# Side-chain swaps in an antibody Fv against an S4 domain protein

The surface covered by this binder ran across several strands of the target, the loops around them and a stretch near the C-terminus. It offered arginines, hydrophobic side chains and exposed backbone. The target was an RNA-binding S4 domain-containing protein from Acetobacteraceae, and the binder was an antibody Fv.

Target sequence: MAEGGEDRDWQRLDKWLWCARVAKTRAACSRMVEAGSVRINRQPTDKPHARLRPGDVLTLALGSPERGSVRIWRVLALGGRRGPASEARGLFEDLSAPPPSQQG

Starting binder: VH: QVQLVQSGAEVKKPGSSVKVSCKASGYTFTSYSMNWVRQAPGQGLEYLGIIYPNSGAANYNEKFKGRVTITADKSTSTAYMELSSLRSEDTAVYYCARGMKVGIFKDTEFDVWGQGTMVTVSS VL: DVVMTQSPLSLPVTLGQPASISCRSSQSLSFPGWPIELYWFQQRPGQSPRRLIYQASNRDSGVPDRFSGSGSGTDFTLKISRVEAEDVGVYYCMQWMAFPATFGQGTKLEIK

Computed backbone of the complex, before any changes:
Amino acid sequence: MAEGGEDRDWQRLDKWLWCARVAKTRAACSRMVEAGSVRINRQPTDKPHARLRPGDVLTLALGSPERGSVRIWRVLALGGRRGPASEARGLFEDLSAPPPSQQG
Amino acid sequence: QVQLVQSGAEVKKPGSSVKVSCKASGYTFTSYSMNWVRQAPGQGLEYLGIIYPNSGAANYNEKFKGRVTITADKSTSTAYMELSSLRSEDTAVYYCARGMKVGIFKDTEFDVWGQGTMVTVSS
Amino acid sequence: DVVMTQSPLSLPVTLGQPASISCRSSQSLSFPGWPIELYWFQQRPGQSPRRLIYQASNRDSGVPDRFSGSGSGTDFTLKISRVEAEDVGVYYCMQWMAFPATFGQGTKLEIK
């Protein structure tokens, strides 16, 4: 299967998570994926290089192992860089419960 | 008591649209996703899509993309499914079914179903 | 899409005897760290589907203990230890491991 030419329509899952500020480092994002904490369109993956595209729906298991919270995000855009939090919020739409408190 | 109550049966002509409602009660509507499934007479079950009522965002089975629109009205705790450009093969019973609780993992996937809405498409 | 294949499609059973329904998925539904998202539904004549079994083996509340689910990977089974008249209907398996959800063709259980 051919990738897009010079303008790919996908990005590595671990890089996108890092751009979206899911974790502090790219290595931490990769470990999160390897631990089975992420689904793409409900399909679980343990591959940090899994291809992520705008429109995909991510399921993220965050927090403690026993009572971890679940976030459901639609990917809006691919990440160019790890920018400030305001830029990161532009990469996804939270499909789940209302946004957390301003400090959360 | 958790309950999903759907709108009544509809008879439609080919090429028209139908909009089915699903009113939820007995739980916090905005905390759970809602699925739509259909069943042609004498046939099995076919998945249409899902809505997350708090955000209003929906995701559709690619088979129906472009013809199906799923929406929610938070103020009335009601989900809607609209199917356009109807054909005779769209004749089916349409169901809503509750999904997972968002924010906290709970085992509620497809645990409660509406009573079904018969949509008949005939010329 | 994940294809779900049920057998048999028609299951006549003598009252009081066991029944067994097979469901096979086109890809594994087992993934370390995640529950197996395989579901069983019962649809009695004229009614909506009712969830019987969630996550392959857990009975819903109010479901009699004569119903049991088992399996992993690609092969799953619903068993009824002693069929009763009220069990007549169509049984569906469903995977929810991948979007979109997909269902088996259904198994019609009848008393012969």
């Amino acid at each position: 299967m051919a990738e897009g030419g010079e303008d790919r329509d996908w990005q590595r899952l671990d890089k996108w998570l890092w751009c979206a500020r899911v974790a502090k480092t790219r290595a931490a994002c990769s470990r999160m994926v390897e631990a089975g904490s992420v689904r793409i369109n409900r399909q679980p993956t343990d591959k940090p290089h899994a291809r992520l595209r705008p429109g995909d729906v991510l399921t993220l298991a965050l927090g403690s192992p026993e009572r971890g919270s679940v976030r459901i995000w639609r990917v809006l855009a691919l990440g160019g860089r790890r920018g400030p939090a305001s830029e990161a919020r532009g990469l996804f739409e939270d499909l789940s419960a209302p946004p957390p408190s301003q400090q959360g | 008591q958790v309950q999903l109550v759907q709108s009544g049966a509809e008879v439609k002509k080919p090429g028209s649209s139908v909009k089915v409602s699903c009113k939820a009660s007995g739980y916090t509507f905005t905390s759970y996703s809602m699925n739509w499934v259909r069943q042609a007479p004498g046939q099995g079950l076919e998945y249409l899509g899902i809505i997350y009522p708090n955000s209003g965002a929906a995701n559709y089975n690619e088979k129906f993309k472009g013809r199906v629109t799923i929406t929610a009205d938070k103020s009335t705790s009601t989900a809607y499914m609209e199917l356009s450009s109807l054909r005779s093969e769209d004749t089916a019973v349409y169901y809503c079914a509750r999904g997972m609780k968002v924010g906290i993992f709970k085992d509620t996937e497809f645990d409660v179903w509406g009573q079904g809405t018969m949509v008949t498409v005939s010329s | 899409d994940v294809v779900m294949t049920q057998s048999p499609l028609s299951l006549p059973v003598t009252l009081g005897q066991p029944a067994s329904i097979s469901c096979r998925s086109s890809q594994s539904l087992s993934f370390p760290g995640w529950p197996i998202e395989l579901y069983w539904f019962q649809q009695r004549p004229g009614q909506s589907p009712r969830r019987l079994i969630y996550q392959a083996s857990n009975r819903d509340s109010g479901v009699p203990d004569r119903f049991s689910g088992s399996g992993s990977g690609t092969d799953f089974t619903l068993k009824i230890s002693r069929v009763e008249a009220e069990d007549v209907g169509v049984y569906y398996c469903m995977q929810w491991m991948a979007f979109p959800a997909t269902f088996g063709q259904g198994t019609k259980l009848e008393i012969k």

Every structure and outcome here was computed, and none was measured. Binder residues carry the prefix VH or VL, and all others belong to the target. Numbering runs sequentially along each chain, without an antibody scheme. Each candidate was built on the best design so far, called the parent sequence, and compared with it.

## VL F99D

VL F99, in CDR-L3, rested against target N41, and their backbones shared a hydrogen bond. Applied to the starting sequence, the swap to aspartate was predicted to favor binding by a large margin, and it was carried forward.

VL D99 kept both interactions. Across the interface, VH N54 gained hydrogen bonds to the backbone of target A97 and P98 and a contact with P99. A small, negative side chain plausibly suited the polar surroundings of target N41 and R42 better than a phenyl ring, although it formed no salt bridge in the model.

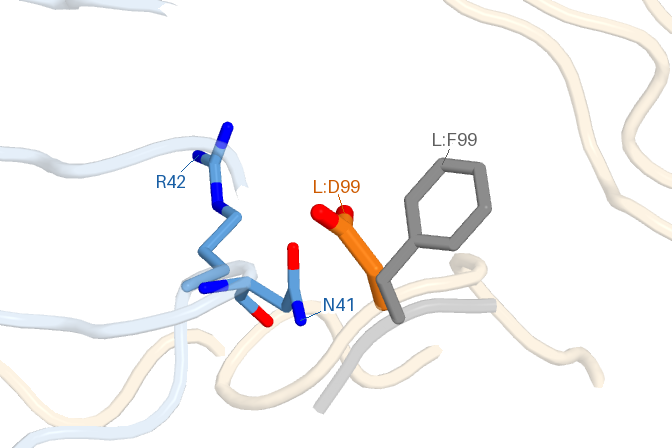
VL F99D beside target N41 and R42, with the old side chain in gray, the new one in orange and target residues in blue. The close-ups each come from a single predicted structure, whose polar contacts are dashed; only those that persist from model to model count as bonds in the text.

## VH A57F

In CDR-H2, the methyl group of VH A57 lay against target L95. With phenylalanine there, binding was expected to fall far below that of the parent sequence, so alanine stayed.

The candidate could not be placed reliably on the target, which left its contacts unknown. One reasonable inference is that a space fitting a methyl group had no room for an aromatic ring.

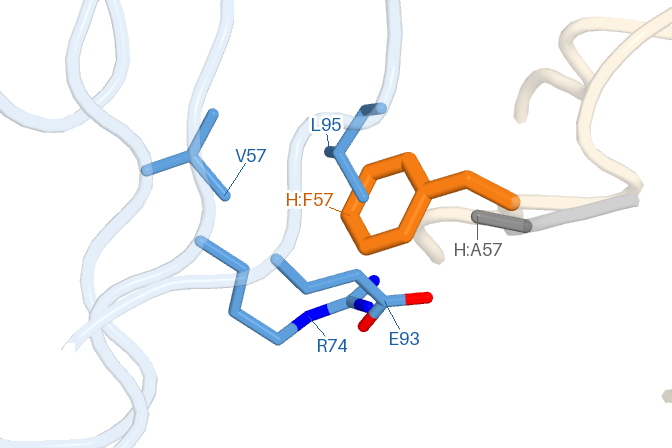
VH A57F laid onto the parent sequence's pose, with target V57, R74, E93 and L95.

## VL G33K

VL G33, in CDR-L1, had no lasting contact with the target. Swapping it for lysine likely favored complex formation, according to the prediction, and VL K33 joined the parent sequence.

The lysine lay against target S37 and hydrogen-bonded to it. Elsewhere, VL D99 gained contact with target R42, while VH F105 lost its packing against V70. The benefit may have come from reach, since a long side chain could engage a polar group that glycine had left unused.

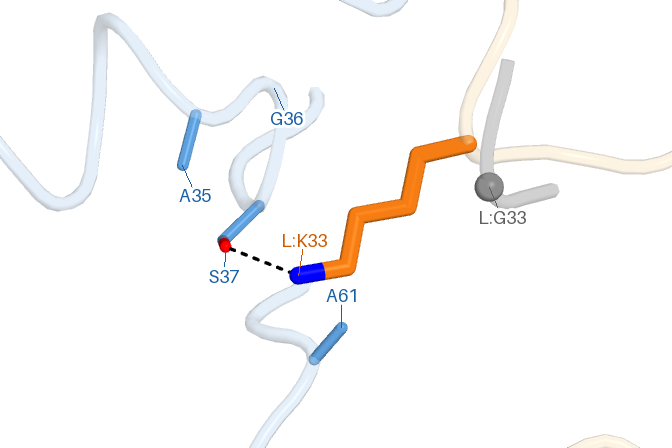
VL G33K with target A35, G36, S37 and A61.

## VL D99I

VL D99 now touched target N41 and R42 and retained its backbone bond to N41. Placing isoleucine here in the parent sequence strongly disfavored predicted binding, and the swap was dropped.

VL I99 preserved those contacts, and VL W34 gained packing against target G36 and V38. However, VL K33 lost its hydrogen bond to S37, and VL A98 lost contact with Q43. Similar contacts can conceal different chemistry: a branched hydrocarbon was probably a poorer neighbor for an amide and an arginine than a carboxylate had been.

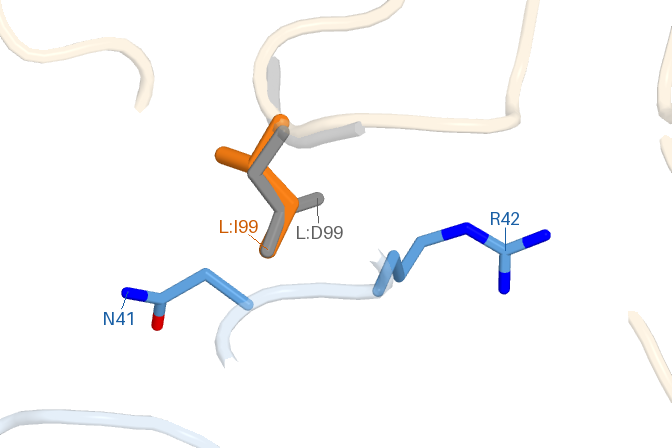
VL D99I with target N41 and R42.

## VH F105R

VH F105, in CDR-H3, only grazed target R39 and V70. Once arginine replaced it, binding was expected to stay about level with the parent sequence, which was retained.

VH R105 settled against target V70, as arginine can do with the hydrocarbon part of its side chain. That two such different residues fared alike suggested that little depended on this side chain.

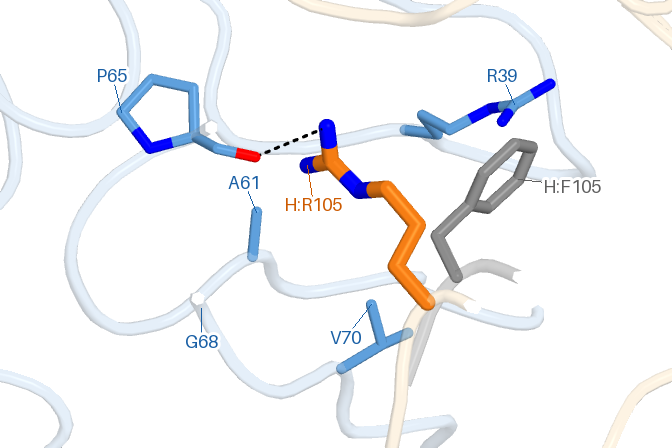
VH F105R with target R39, A61, P65, G68 and V70.

## VL D99Y

This candidate put tyrosine in place of VL D99, the neighbor of target N41 and R42. The swap was computed to disfavor complex formation heavily, and aspartate remained.

VL Y99 kept the backbone bond and packing with N41 but lost R42. As with isoleucine, the VL K33 bond to target S37 and the VL A98 contact with Q43 disappeared, while VL W34 gained G36. Phenylalanine, isoleucine and tyrosine had all fared much worse than aspartate, pointing to a preference for small size, negative charge or both.

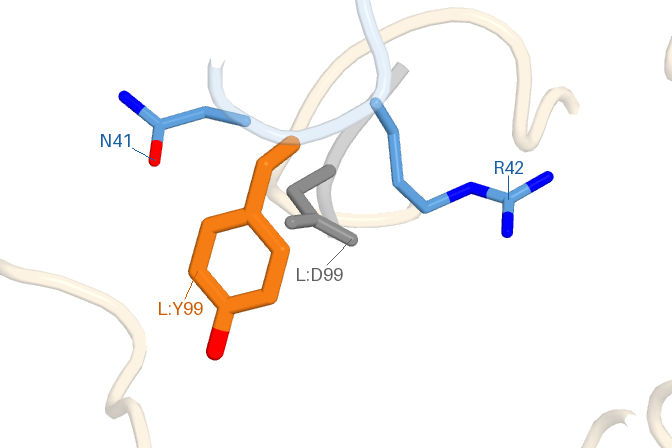
VL D99Y with target N41 and R42.

## VH G103Q and VL A98H

VH G103, in CDR-H3, shared a backbone hydrogen bond with target V70, and VL A98, in CDR-L3, touched Q43. Applied together, the swaps to glutamine and histidine sharply disfavored modelled binding. Neither was kept.

No dependable arrangement of the complex emerged. Glycine may have allowed a backbone shape that glutamine could not easily adopt, or histidine may have crowded target Q43. Neither swap was tried alone, so the loss could not be assigned.

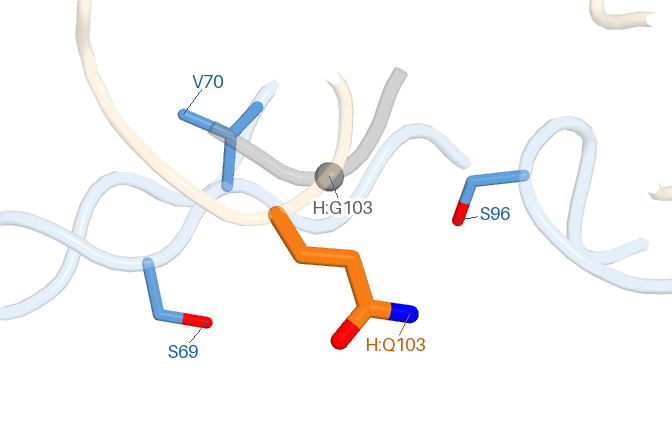
VH G103Q with target S69, V70 and S96.

## VL Q27K and VL D99E

VL Q27, in CDR-L1, brushed target Q43, while VL D99 sat against N41 and R42. With lysine and glutamate in their respective places, binding was expected to decrease greatly, and the parent sequence stood.

The bound position was too uncertain for contacts to be read. Glutamate preserved the charge but added a methylene group, so length might have mattered at VL 99. The added lysine could equally have been unwelcome near an arginine-bearing surface.

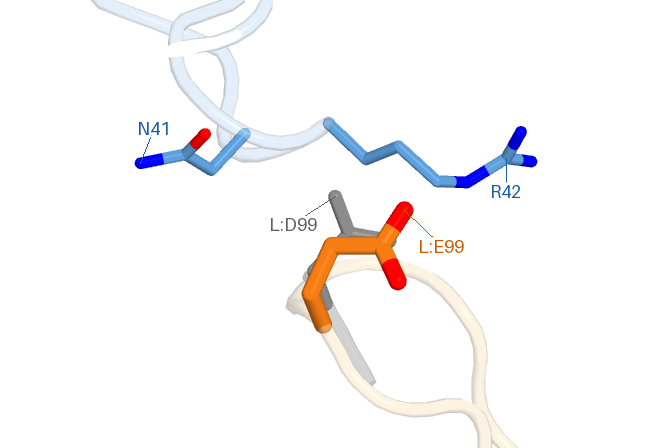
VL D99E with target N41 and R42.

## VH V102S

VH V102, in CDR-H3, leaned on target S96. The swap to serine likely left complex formation about unchanged in the model, and it was not adopted.

VH S102 made only faint contact with S96. VH F105 gained packing against target P65, VL F31 and VL K33 both reached G36, and VL D99 lost R42. Either the valine contact was worth little, or these shifts made up for it.

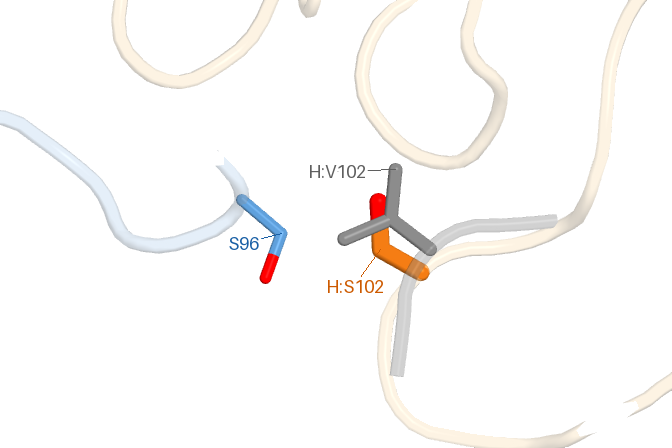
VH V102S with target S96.

## VH I104L and VH K106D

Both swaps fell in CDR-H3, where VH I104 skimmed target V70 and VH K106 had no consistent target partner. Introduced into the parent sequence, leucine and aspartate together favored predicted binding, and both were carried forward.

VH L104 lightly touched target P65, G68 and V70, and VH D106 still had no steady partner. VL F31 gained G36, while VL D99 lost R42. These contacts did not explain the improvement. The charge reversal may have suited the target's arginines at a distance, or the loop may have settled differently, but neither swap could be credited alone.

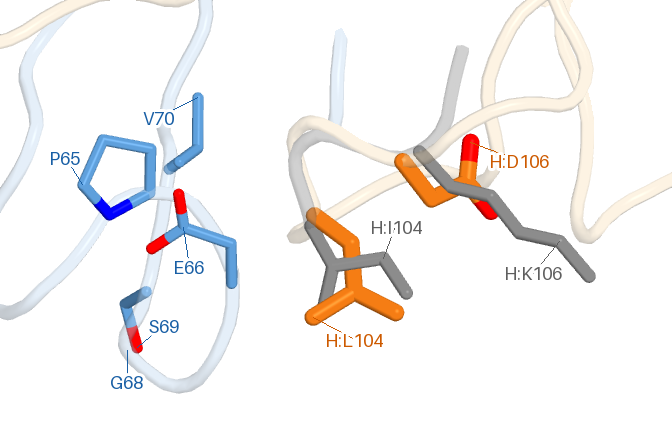
VH I104L and VH K106D with target P65, E66, G68, S69 and V70.

## VH Y52V

VH Y52, in CDR-H2, lay across target I72 and L95. Once it became valine, binding was expected to drop steeply relative to the parent sequence, so tyrosine was retained.

The prediction gave no trustworthy placement of the binder. Valine is hydrophobic but much shorter than tyrosine, and it probably could not cover the patch formed by those target side chains.

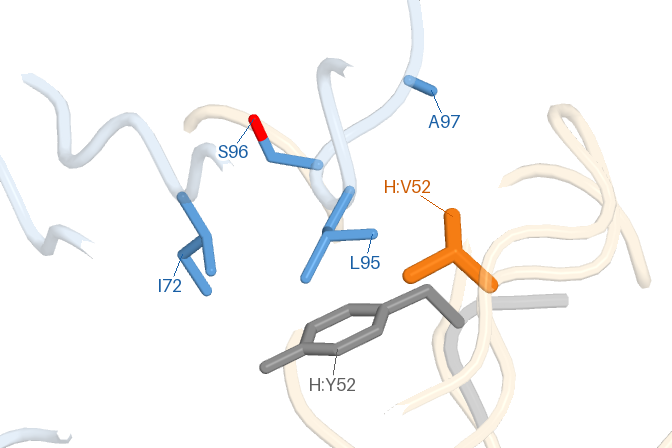
VH Y52V with target I72, L95, S96 and A97.

## VH L104Y and VL W96Y

VH L104 made glancing contact with target P65, G68 and V70. VL W96, in CDR-L3, pressed against R42 and used its backbone to hydrogen-bond with R39 and R42. Swapping both binder residues for tyrosine was predicted to disfavor complex formation, and the pair was set aside.

VH Y104 packed against target A61 and V70, and VL D99 regained R42. VL Y96 kept its interactions with R42 but lost the bond to R39. That loss or the smaller ring may have been costly, though a penalty from VH Y104 could not be excluded.

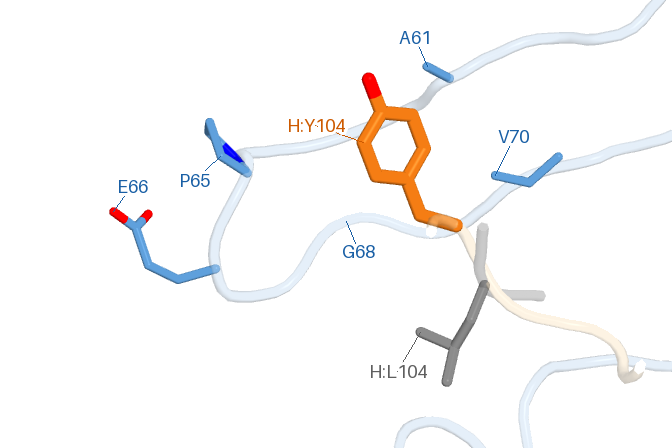
VH L104Y with target A61, P65, E66, G68 and V70.

## VH N54F

VH N54, in CDR-H2, hydrogen-bonded to the backbone of target A97 and P98 and touched P98 and P99. Applied to the parent sequence, the swap to phenylalanine was computed to be roughly neutral for binding, and asparagine stayed.

VH F54 gave up the hydrogen bonds and rested on A97 and P98. Aromatic rings often pack well against proline, so nonpolar contact may have compensated for the lost polar interactions.

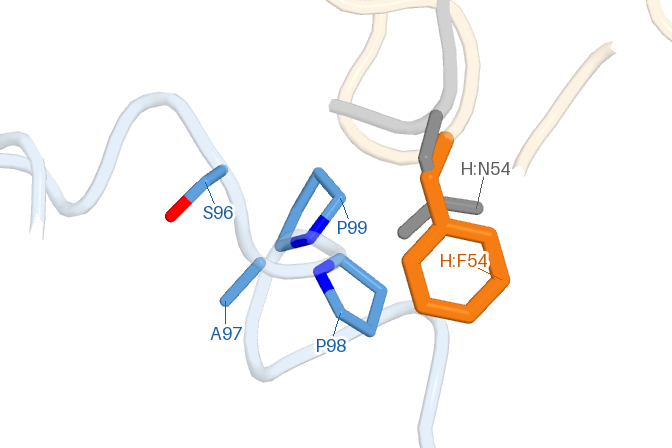
VH N54F with target S96, A97, P98 and P99.

## VL W96A

This swap removed the indole ring of VL W96, the residue that lay against target R42 and bonded through its backbone to R39 and R42. With alanine in place, binding was expected to be far weaker than for the parent sequence, and tryptophan was kept.

The backbone bonds survived, but the packing at VL 96 vanished, and VL F31 lost target G36, T45 and D46. New contacts of VL K33 with G36, VL W34 with S37 and VL D99 with R42 evidently did not compensate. The large ring probably both covered the arginine and helped position CDR-L1.

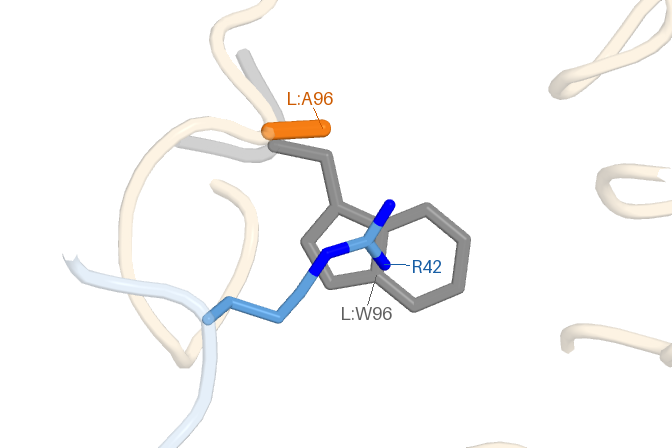
VL W96A with target R42.

## VH Y52V and VL M97H

VH Y52 covered target I72 and L95, and VL M97, in CDR-L3, touched P44. Their swaps to valine and histidine likely disfavored complex formation, by a wide predicted margin, and neither was adopted.

The complex could not be modelled with confidence. VH Y52V alone had already produced a similar outcome, so this candidate revealed little about histidine except that it offered no rescue.

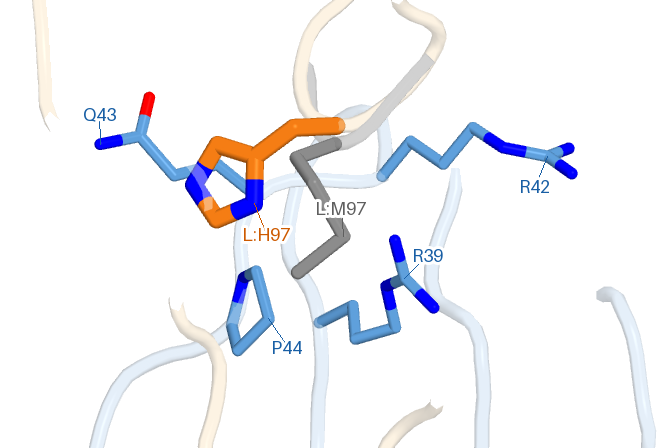
VL M97H laid onto the parent sequence's pose, with target R39, R42, Q43 and P44.

## The design with VL F99D, VL G33K, VH I104L and VH K106D

The best design of the series carried these four swaps. Its predicted binding was far better than that of the start, and its interface was modelled with confidence.

Final binder: VH: QVQLVQSGAEVKKPGSSVKVSCKASGYTFTSYSMNWVRQAPGQGLEYLGIIYPNSGAANYNEKFKGRVTITADKSTSTAYMELSSLRSEDTAVYYCARGMKVGLFDDTEFDVWGQGTMVTVSS VL: DVVMTQSPLSLPVTLGQPASISCRSSQSLSFPKWPIELYWFQQRPGQSPRRLIYQASNRDSGVPDRFSGSGSGTDFTLKISRVEAEDVGVYYCMQWMADPATFGQGTKLEIK

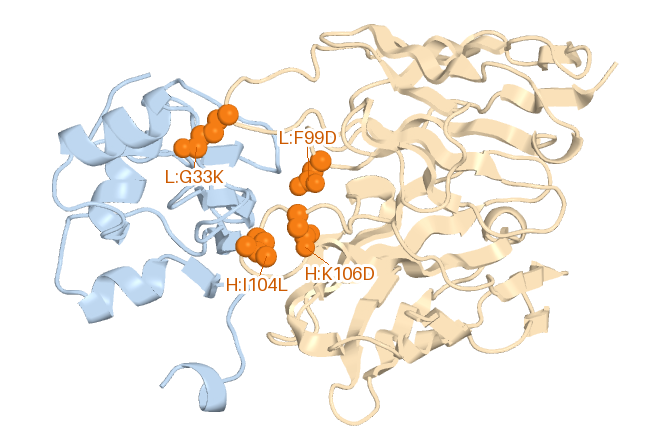
The whole final complex, with the target in pale blue, the binder in pale orange and side chains that differ from the start as orange spheres.

## What the predictions favored against this target

Around target R39, N41 and R42, the predictions favored aspartate at VL 99 and tryptophan at VL 96, with lysine at VL 33 reaching nearby S37. VL E37 formed salt bridges with both arginines, and VL F31 and VL W34 supplied aromatic packing around target P44, although these three were never varied.

At target I72 and L95, the preferred arrangement was a large aromatic residue at VH 52 beside a small one at VH 57. In CDR-H3, VH G103 paired with the backbone of target V70, and VH L104 and VH D106 were favored as a pair. VH 54, VH 102 and VH 105 each tolerated the one alternative tried.

The predictions argued against bulky hydrophobic or aromatic residues at VL 99, a large ring at VH 57, and trimming the rings of VH Y52 or VL W96. They also disfavored VH G103Q with VL A98H, VL Q27K with VL D99E, and VH L104Y with VL W96Y, though those warnings applied only to the pairs.